# Editing a nanobody against the NIP7 PUA domain

The target is the PUA domain of rat 60S ribosome subunit biogenesis protein NIP7 homolog: KYKVWIKPGAEQSFLYGNHVLKSGLGRITENTSQYQGVVVYSMADVPLGFGVAAKSTQDCRKVDPMAIVVFHQADIG

The starting nanobody is: QVQLVESGGALVQPGGSLRLSCAASGFTSPPNALRWYRQAPGKEREWVAGMAAFNGYTSYEDSVKGRFTISRDDARNTVYLQMNSLKPEDTAVYYCNVNTPLEYWGQGTQVTVSS

Predicted complex (target, then binder):
Amino acid sequence: KYKVWIKPGAEQSFLYGNHVLKSGLGRITENTSQYQGVVVYSMADVPLGFGVAAKSTQDCRKVDPMAIVVFHQADIG
Amino acid sequence: QVQLVESGGALVQPGGSLRLSCAASGFTSPPNALRWYRQAPGKEREWVAGMAAFNGYTSYEDSVKGRFTISRDDARNTVYLQMNSLKPEDTAVYYCNVNTPLEYWGQGTQVTVSS
């Protein structure tokens, strides 16, 4: 139900098991709470894997570009 | 044990340059990002510069863009901050920060820009 879309520059990093940084965040579903399970998509709506929101939707706007916003759980790789 | 050790802080005149170093050791997992923060007397610690570990993408706080450059030497596990055109408002303790899922901080190095 809750989703995160990541920018093209962040896809390879995620697929290598890295967490998603604010600079790589494209979109996040409204009202995603901190520690909510999310499905991680490319900006082209291709499912890449699963993660946990490290920040709420609102807090994602406040953090520095290098803050972790999604913890990696699993990926299609 | 995870350690971050900053060095290179000094007293410099306005317009001067410094290069800060952050030697990293003891990490069992690769970092997600490498960051520099600073804290001036009486102020909150603020983010200055960062680099995504995977691809080297860099980002800077607006007031330091064009003057500061973050870089790294993977062979030495060292992160640098090259600071040019220093101003009195750059006076602060500069901290190296690394995030994995956990955040790790160095002890800080004092930079003073004064006549």

The site includes target loop residues D64 to I68, nearby H19, L21 and F71, and a helix bearing Q12, S13 and Y16. Below, residues belong to the binder unless marked as the target's, and numbering is sequential along each chain. All structures and changes in binding are computed, not measured.

## N32S + S59R

N32 in CDR1 touches target H19 and I68, hydrogen-bonding to the former's backbone; S59 in CDR2 meets target P65. Do these edits reduce binding?

Prediction: No, they increase it, and both carry forward. S32 keeps only target I68, R59 reaches target P65 and M66, and Y57's packing and N99's hydrogen bond to that methionine disappear. Arginine's longer reach may outweigh the losses.

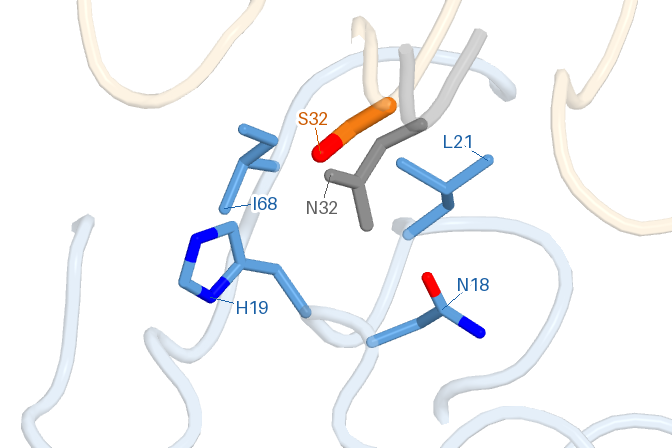
N32S near target H19 and I68, with the old side chain gray, the new orange and target residues blue. Dashes in these pictures mark polar contacts in a single prediction; some don't hold up in repeat predictions, and the text doesn't count them.

## G50L + N55T + N99I + T100I

N99 in CDR3 rests against target I68; G50, N55 and T100 graze target M66, G9 and I68, respectively. Does this mutant improve affinity?

Prediction: No, affinity drops sharply. No reliable pose emerges, so contacts cannot explain why.

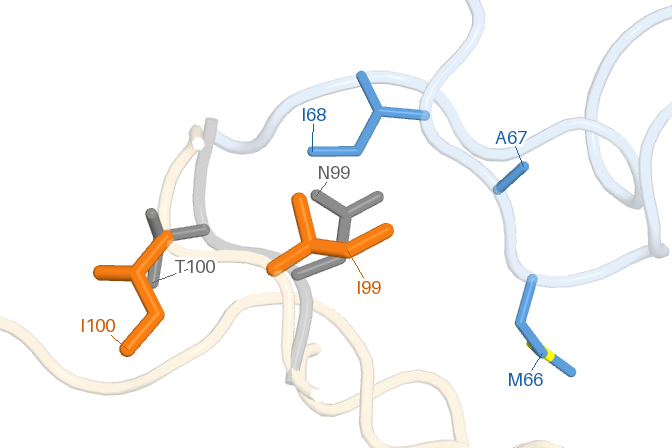
N99I + T100I overlaid on the earlier pose, near target M66, A67 and I68.

## R35I + T58P

R35 in CDR1 forms a salt bridge with target D64 and contacts target M66, which T58 brushes. Would these edits hurt binding?

Prediction: Yes, badly, leaving no convincing pose. Losing the charge pair is a plausible cause, though proline could also distort CDR2.

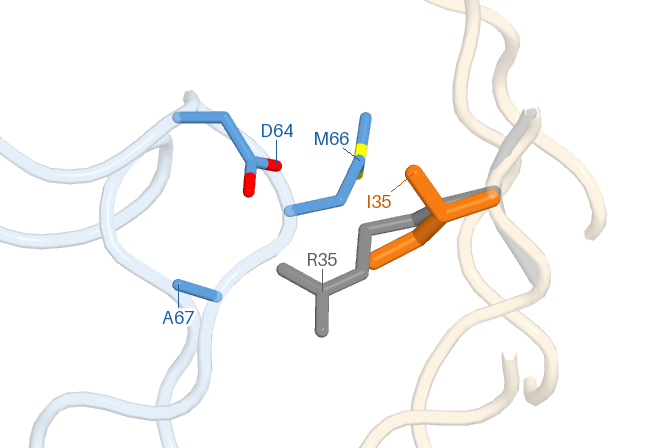
R35I overlaid on the earlier pose, near target D64 and M66.

## N55T + Y57I

In CDR2, N55 skims target G9 and Y57 skims target M66. Does this mutant bind better or worse than the best design so far?

Prediction: Neither; binding looks about equal, and the edits are not kept. T55 has no stable contact and I57 still skims target M66, suggesting peripheral positions.

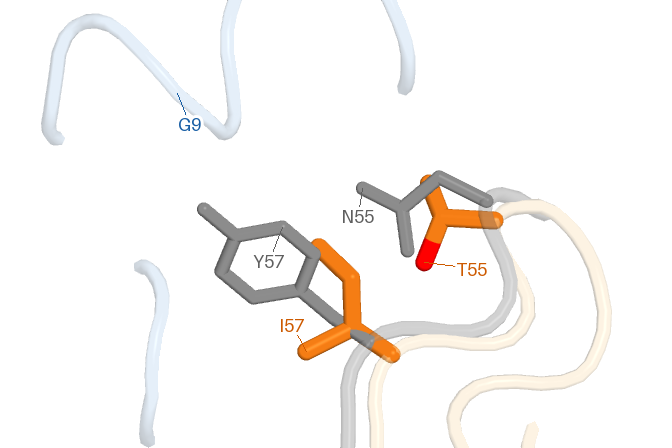
N55T + Y57I with target G9.

## F54V + N55H

F54 in CDR2 lies against target Q12, S13 and Y16; N55 grazes target G9. Are these edits tolerated without loss of affinity?

Prediction: No, affinity falls. V54 meets target N18 instead, and H55 brushes target S13. Valine probably cannot cover the helix as the aromatic ring does.

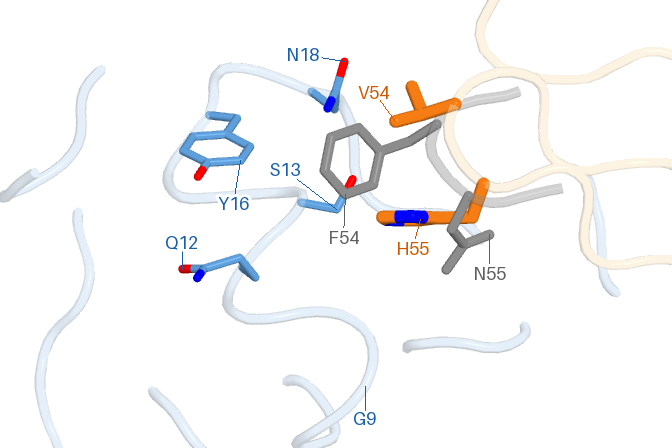
F54V + N55H near target Q12, S13, Y16 and N18.

## S32Y + A33S + G50T + P101E

S32 contacts target I68, A33 target L21 and M66, and P101 target F71; G50 grazes target M66. Do these edits reduce binding?

Prediction: Yes, greatly. Without a dependable pose, the cause stays unclear.

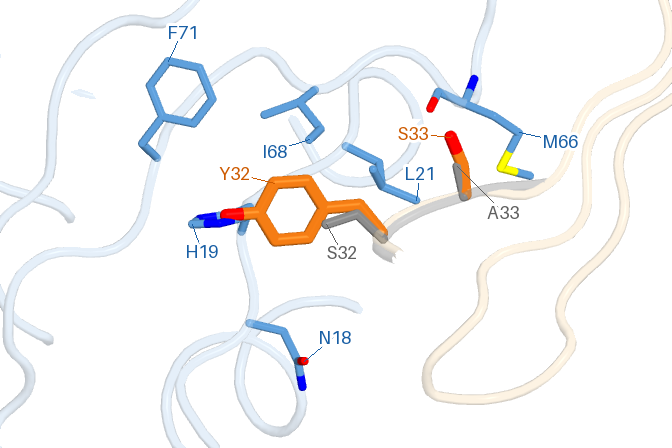
S32Y + A33S overlaid on the earlier pose, near target L21, M66 and I68.

## S32F + R59Y

S32 touches target I68, and R59 lies along target P65 and M66. Do aromatic replacements improve affinity?

Prediction: No, affinity drops steeply, and the binder cannot be placed reliably. Either ring might crowd the target loop.

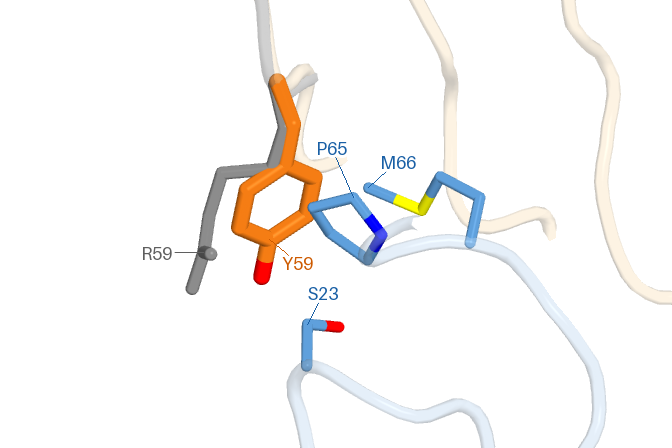
R59Y overlaid on the earlier pose, near target P65 and M66.

## Y57D + P101T

Y57 brushes target M66, while P101 in CDR3 rests on target F71. Would these edits hurt how the binder sticks?

Prediction: No, they should help, and both carry forward. D57 and T101 keep those contacts, and N99 regains its hydrogen bond to target M66's backbone. Removing proline may let CDR3 settle better, though neither edit is tested alone.

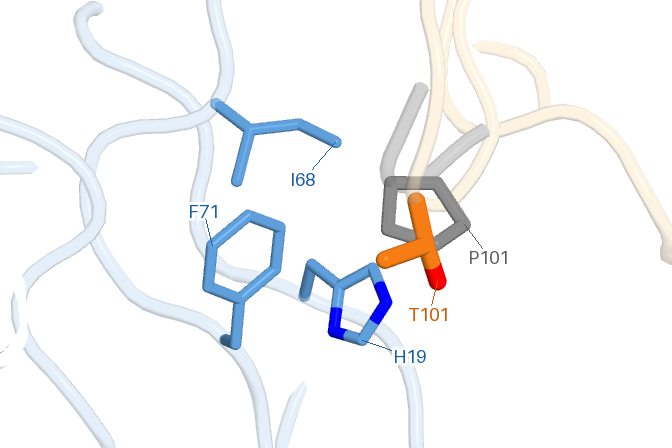
P101T near target H19, I68 and F71.

## A33Y + R35N + F54M + N99D

A33, R35 and N99 all engage target M66; R35 also pairs with target D64, and F54 covers the target helix. Is binding better or worse than in the best design so far?

Prediction: Far worse, with no trustworthy pose. The lost salt bridge is one suspect among several.

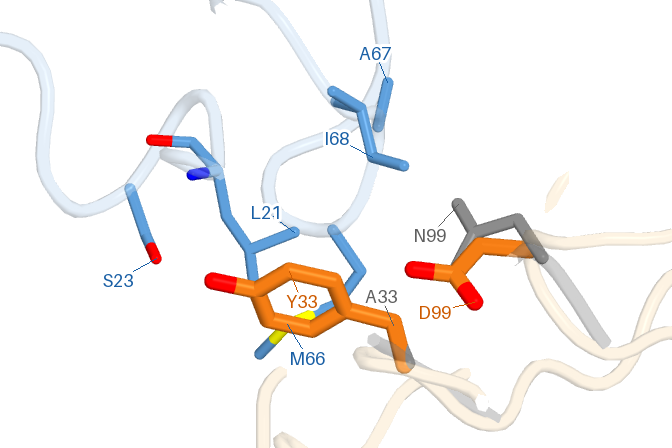
A33Y + N99D overlaid on the earlier pose, near target L21, M66 and I68.

## S32I + D57P

S32 meets target I68, and D57 skims target M66. Are these edits tolerated?

Prediction: No, much affinity is lost, and no clear pose remains. As with tyrosine and phenylalanine, bulk at 32 may fit poorly; proline could also strain CDR2.

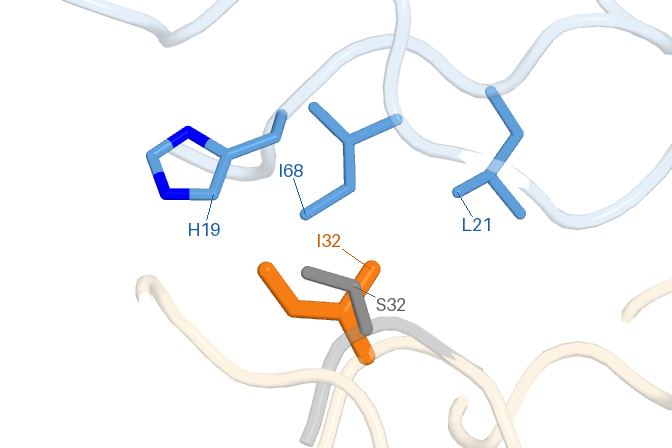
S32I overlaid on the earlier pose, near target H19, L21 and I68.

## R35D + N99Q

R35 pairs with target D64; N99 hydrogen-bonds to target M66 and touches target I68. Do these edits reduce binding?

Prediction: Yes, severely. The pose is uncertain, but aspartate at 35 would probably repel target D64.

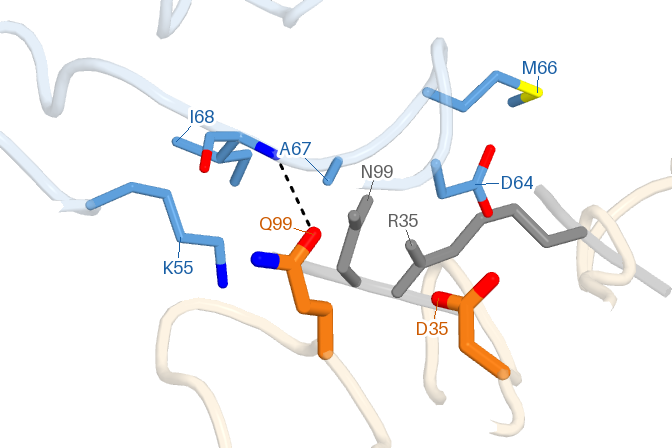
R35D + N99Q near target D64, M66 and I68.

## R59G + N99D

R59 covers target P65 and M66, and N99 bonds to that methionine's backbone. Does this mutant improve affinity?

Prediction: No, affinity drops sharply. G59 only grazes target M66, A52 loses its packing there, and D99 keeps target I68 but loses the hydrogen bond. A new hydrogen bond from T101 to target H19 apparently cannot offset the looser hold on the loop.

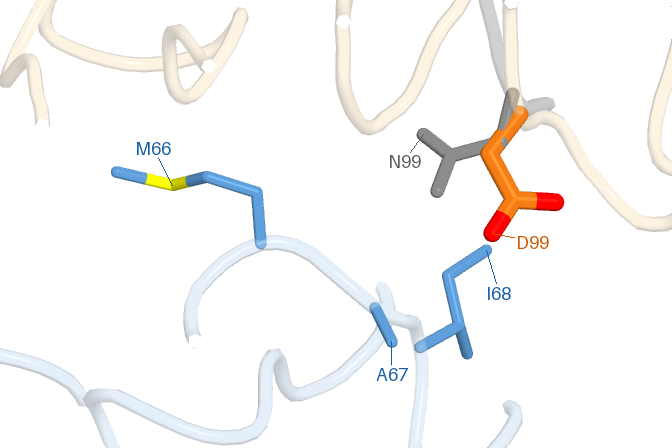
N99D near target M66, A67 and I68.

## A33I + R35L + D57E + R59S

All four original residues touch target M66, D57 only lightly, and R35 pairs with target D64. Would replacing them hurt binding?

Prediction: Yes, badly, with no credible pose. Leucine cannot form the salt bridge, though the other edits may contribute.

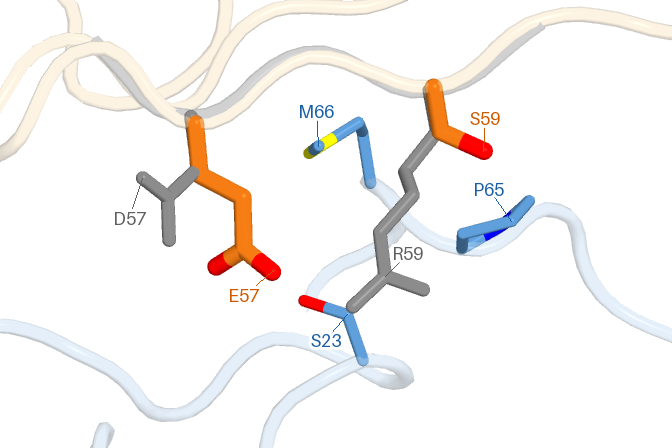
D57E + R59S overlaid on the earlier pose, near target S23, P65 and M66.

## S32N + R35K + G50A + R59E

S32 contacts target I68, R35 target D64, and R59 target P65; G50 brushes target M66. Does this mutant bind better or worse than the best design so far?

Prediction: Far worse, without a reliable pose. Lysine keeps the charge but may miss arginine's geometry, and E59 may bring an unwelcome acid near target D64.

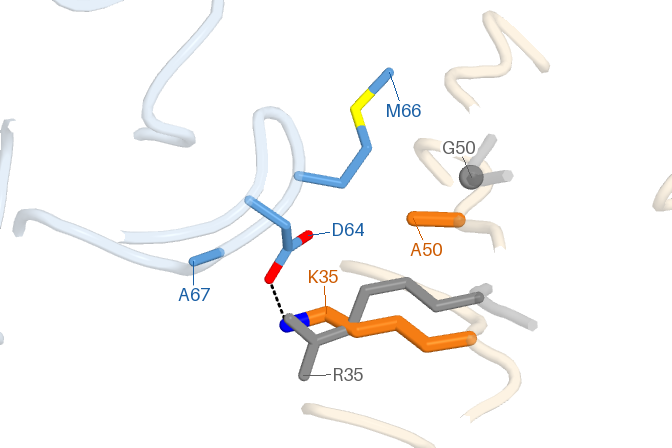
R35K + G50A near target D64 and M66.

## A33S + A53V + N55D + N99L

A33 touches target L21 and M66, and N99 engages target M66 and I68; A53 and N55 lack stable contacts. Are these edits tolerated?

Prediction: Yes, affinity even improves, and all four carry forward. S33 loses target L21 but hydrogen-bonds to target M66's backbone, while L99 lies against target A67 and I68. V53 has no lasting contact, and D55 grazes target G9. Serine plausibly takes over the backbone bonding, freeing position 99 for hydrophobic packing. The earlier losses with A33S and N99I may reflect their accompanying edits.

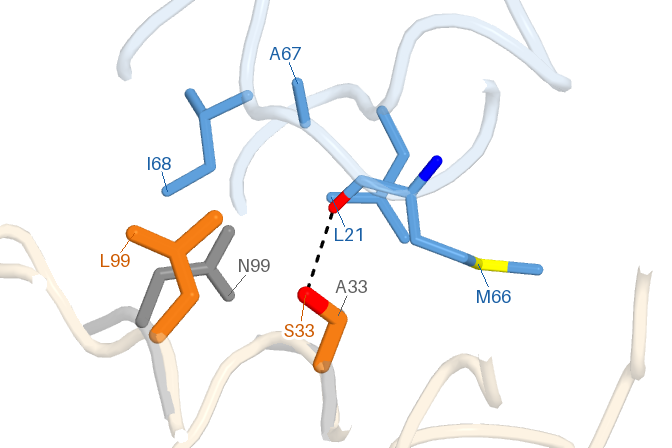
A33S + N99L near target L21, M66, A67 and I68.

## G50Q + F54V + D55S + L99Y

F54 covers the target helix and L99 meets target A67 and I68; G50 and D55 skim target M66 and G9, respectively. Do these edits reduce binding?

Prediction: Yes, greatly, leaving no dependable pose. Crowding at 50 or 99 may compound the loss of F54's ring.

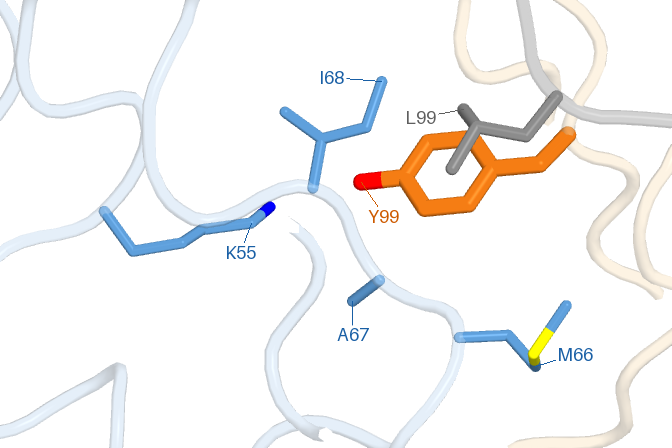
L99Y overlaid on the earlier pose, near target A67 and I68.

## What this target wants

The best design overall carries N32S + A33S + A53V + N55D + Y57D + S59R + N99L + P101T and is predicted to bind far better than the start: QVQLVESGGALVQPGGSLRLSCAASGFTSPPSSLRWYRQAPGKEREWVAGMAVFDGDTRYEDSVKGRFTISRDDARNTVYLQMNSLKPEDTAVYYCNVLTTLEYWGQGTQVTVSS

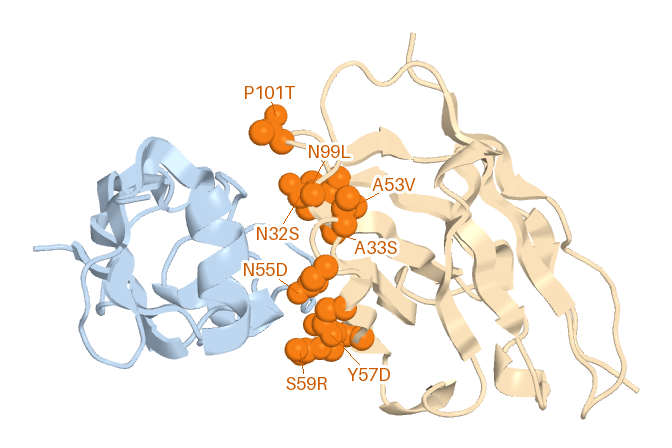
The final complex, target pale blue and binder pale orange, with changed side chains as orange spheres.

The predictions favor surrounding the target loop from D64 to I68. Target D64 takes a salt bridge from R35 and a hydrogen bond from framework Y37, while small, polar S33 bonds to target M66's backbone. Aromatic W47, small A52, long R59 and aliphatic L99 supply packing along the loop. Beyond it, the models favor aromatic F54 on the target helix and T101 against target H19 and F71.

The predictions argue against replacing R35 or F54, enlarging G50, putting bulk at 32, or trimming R59 while making 99 acidic. Each warning rests on combined edits, so individual blame remains an inference. Positions 55 and 57 appear more forgiving.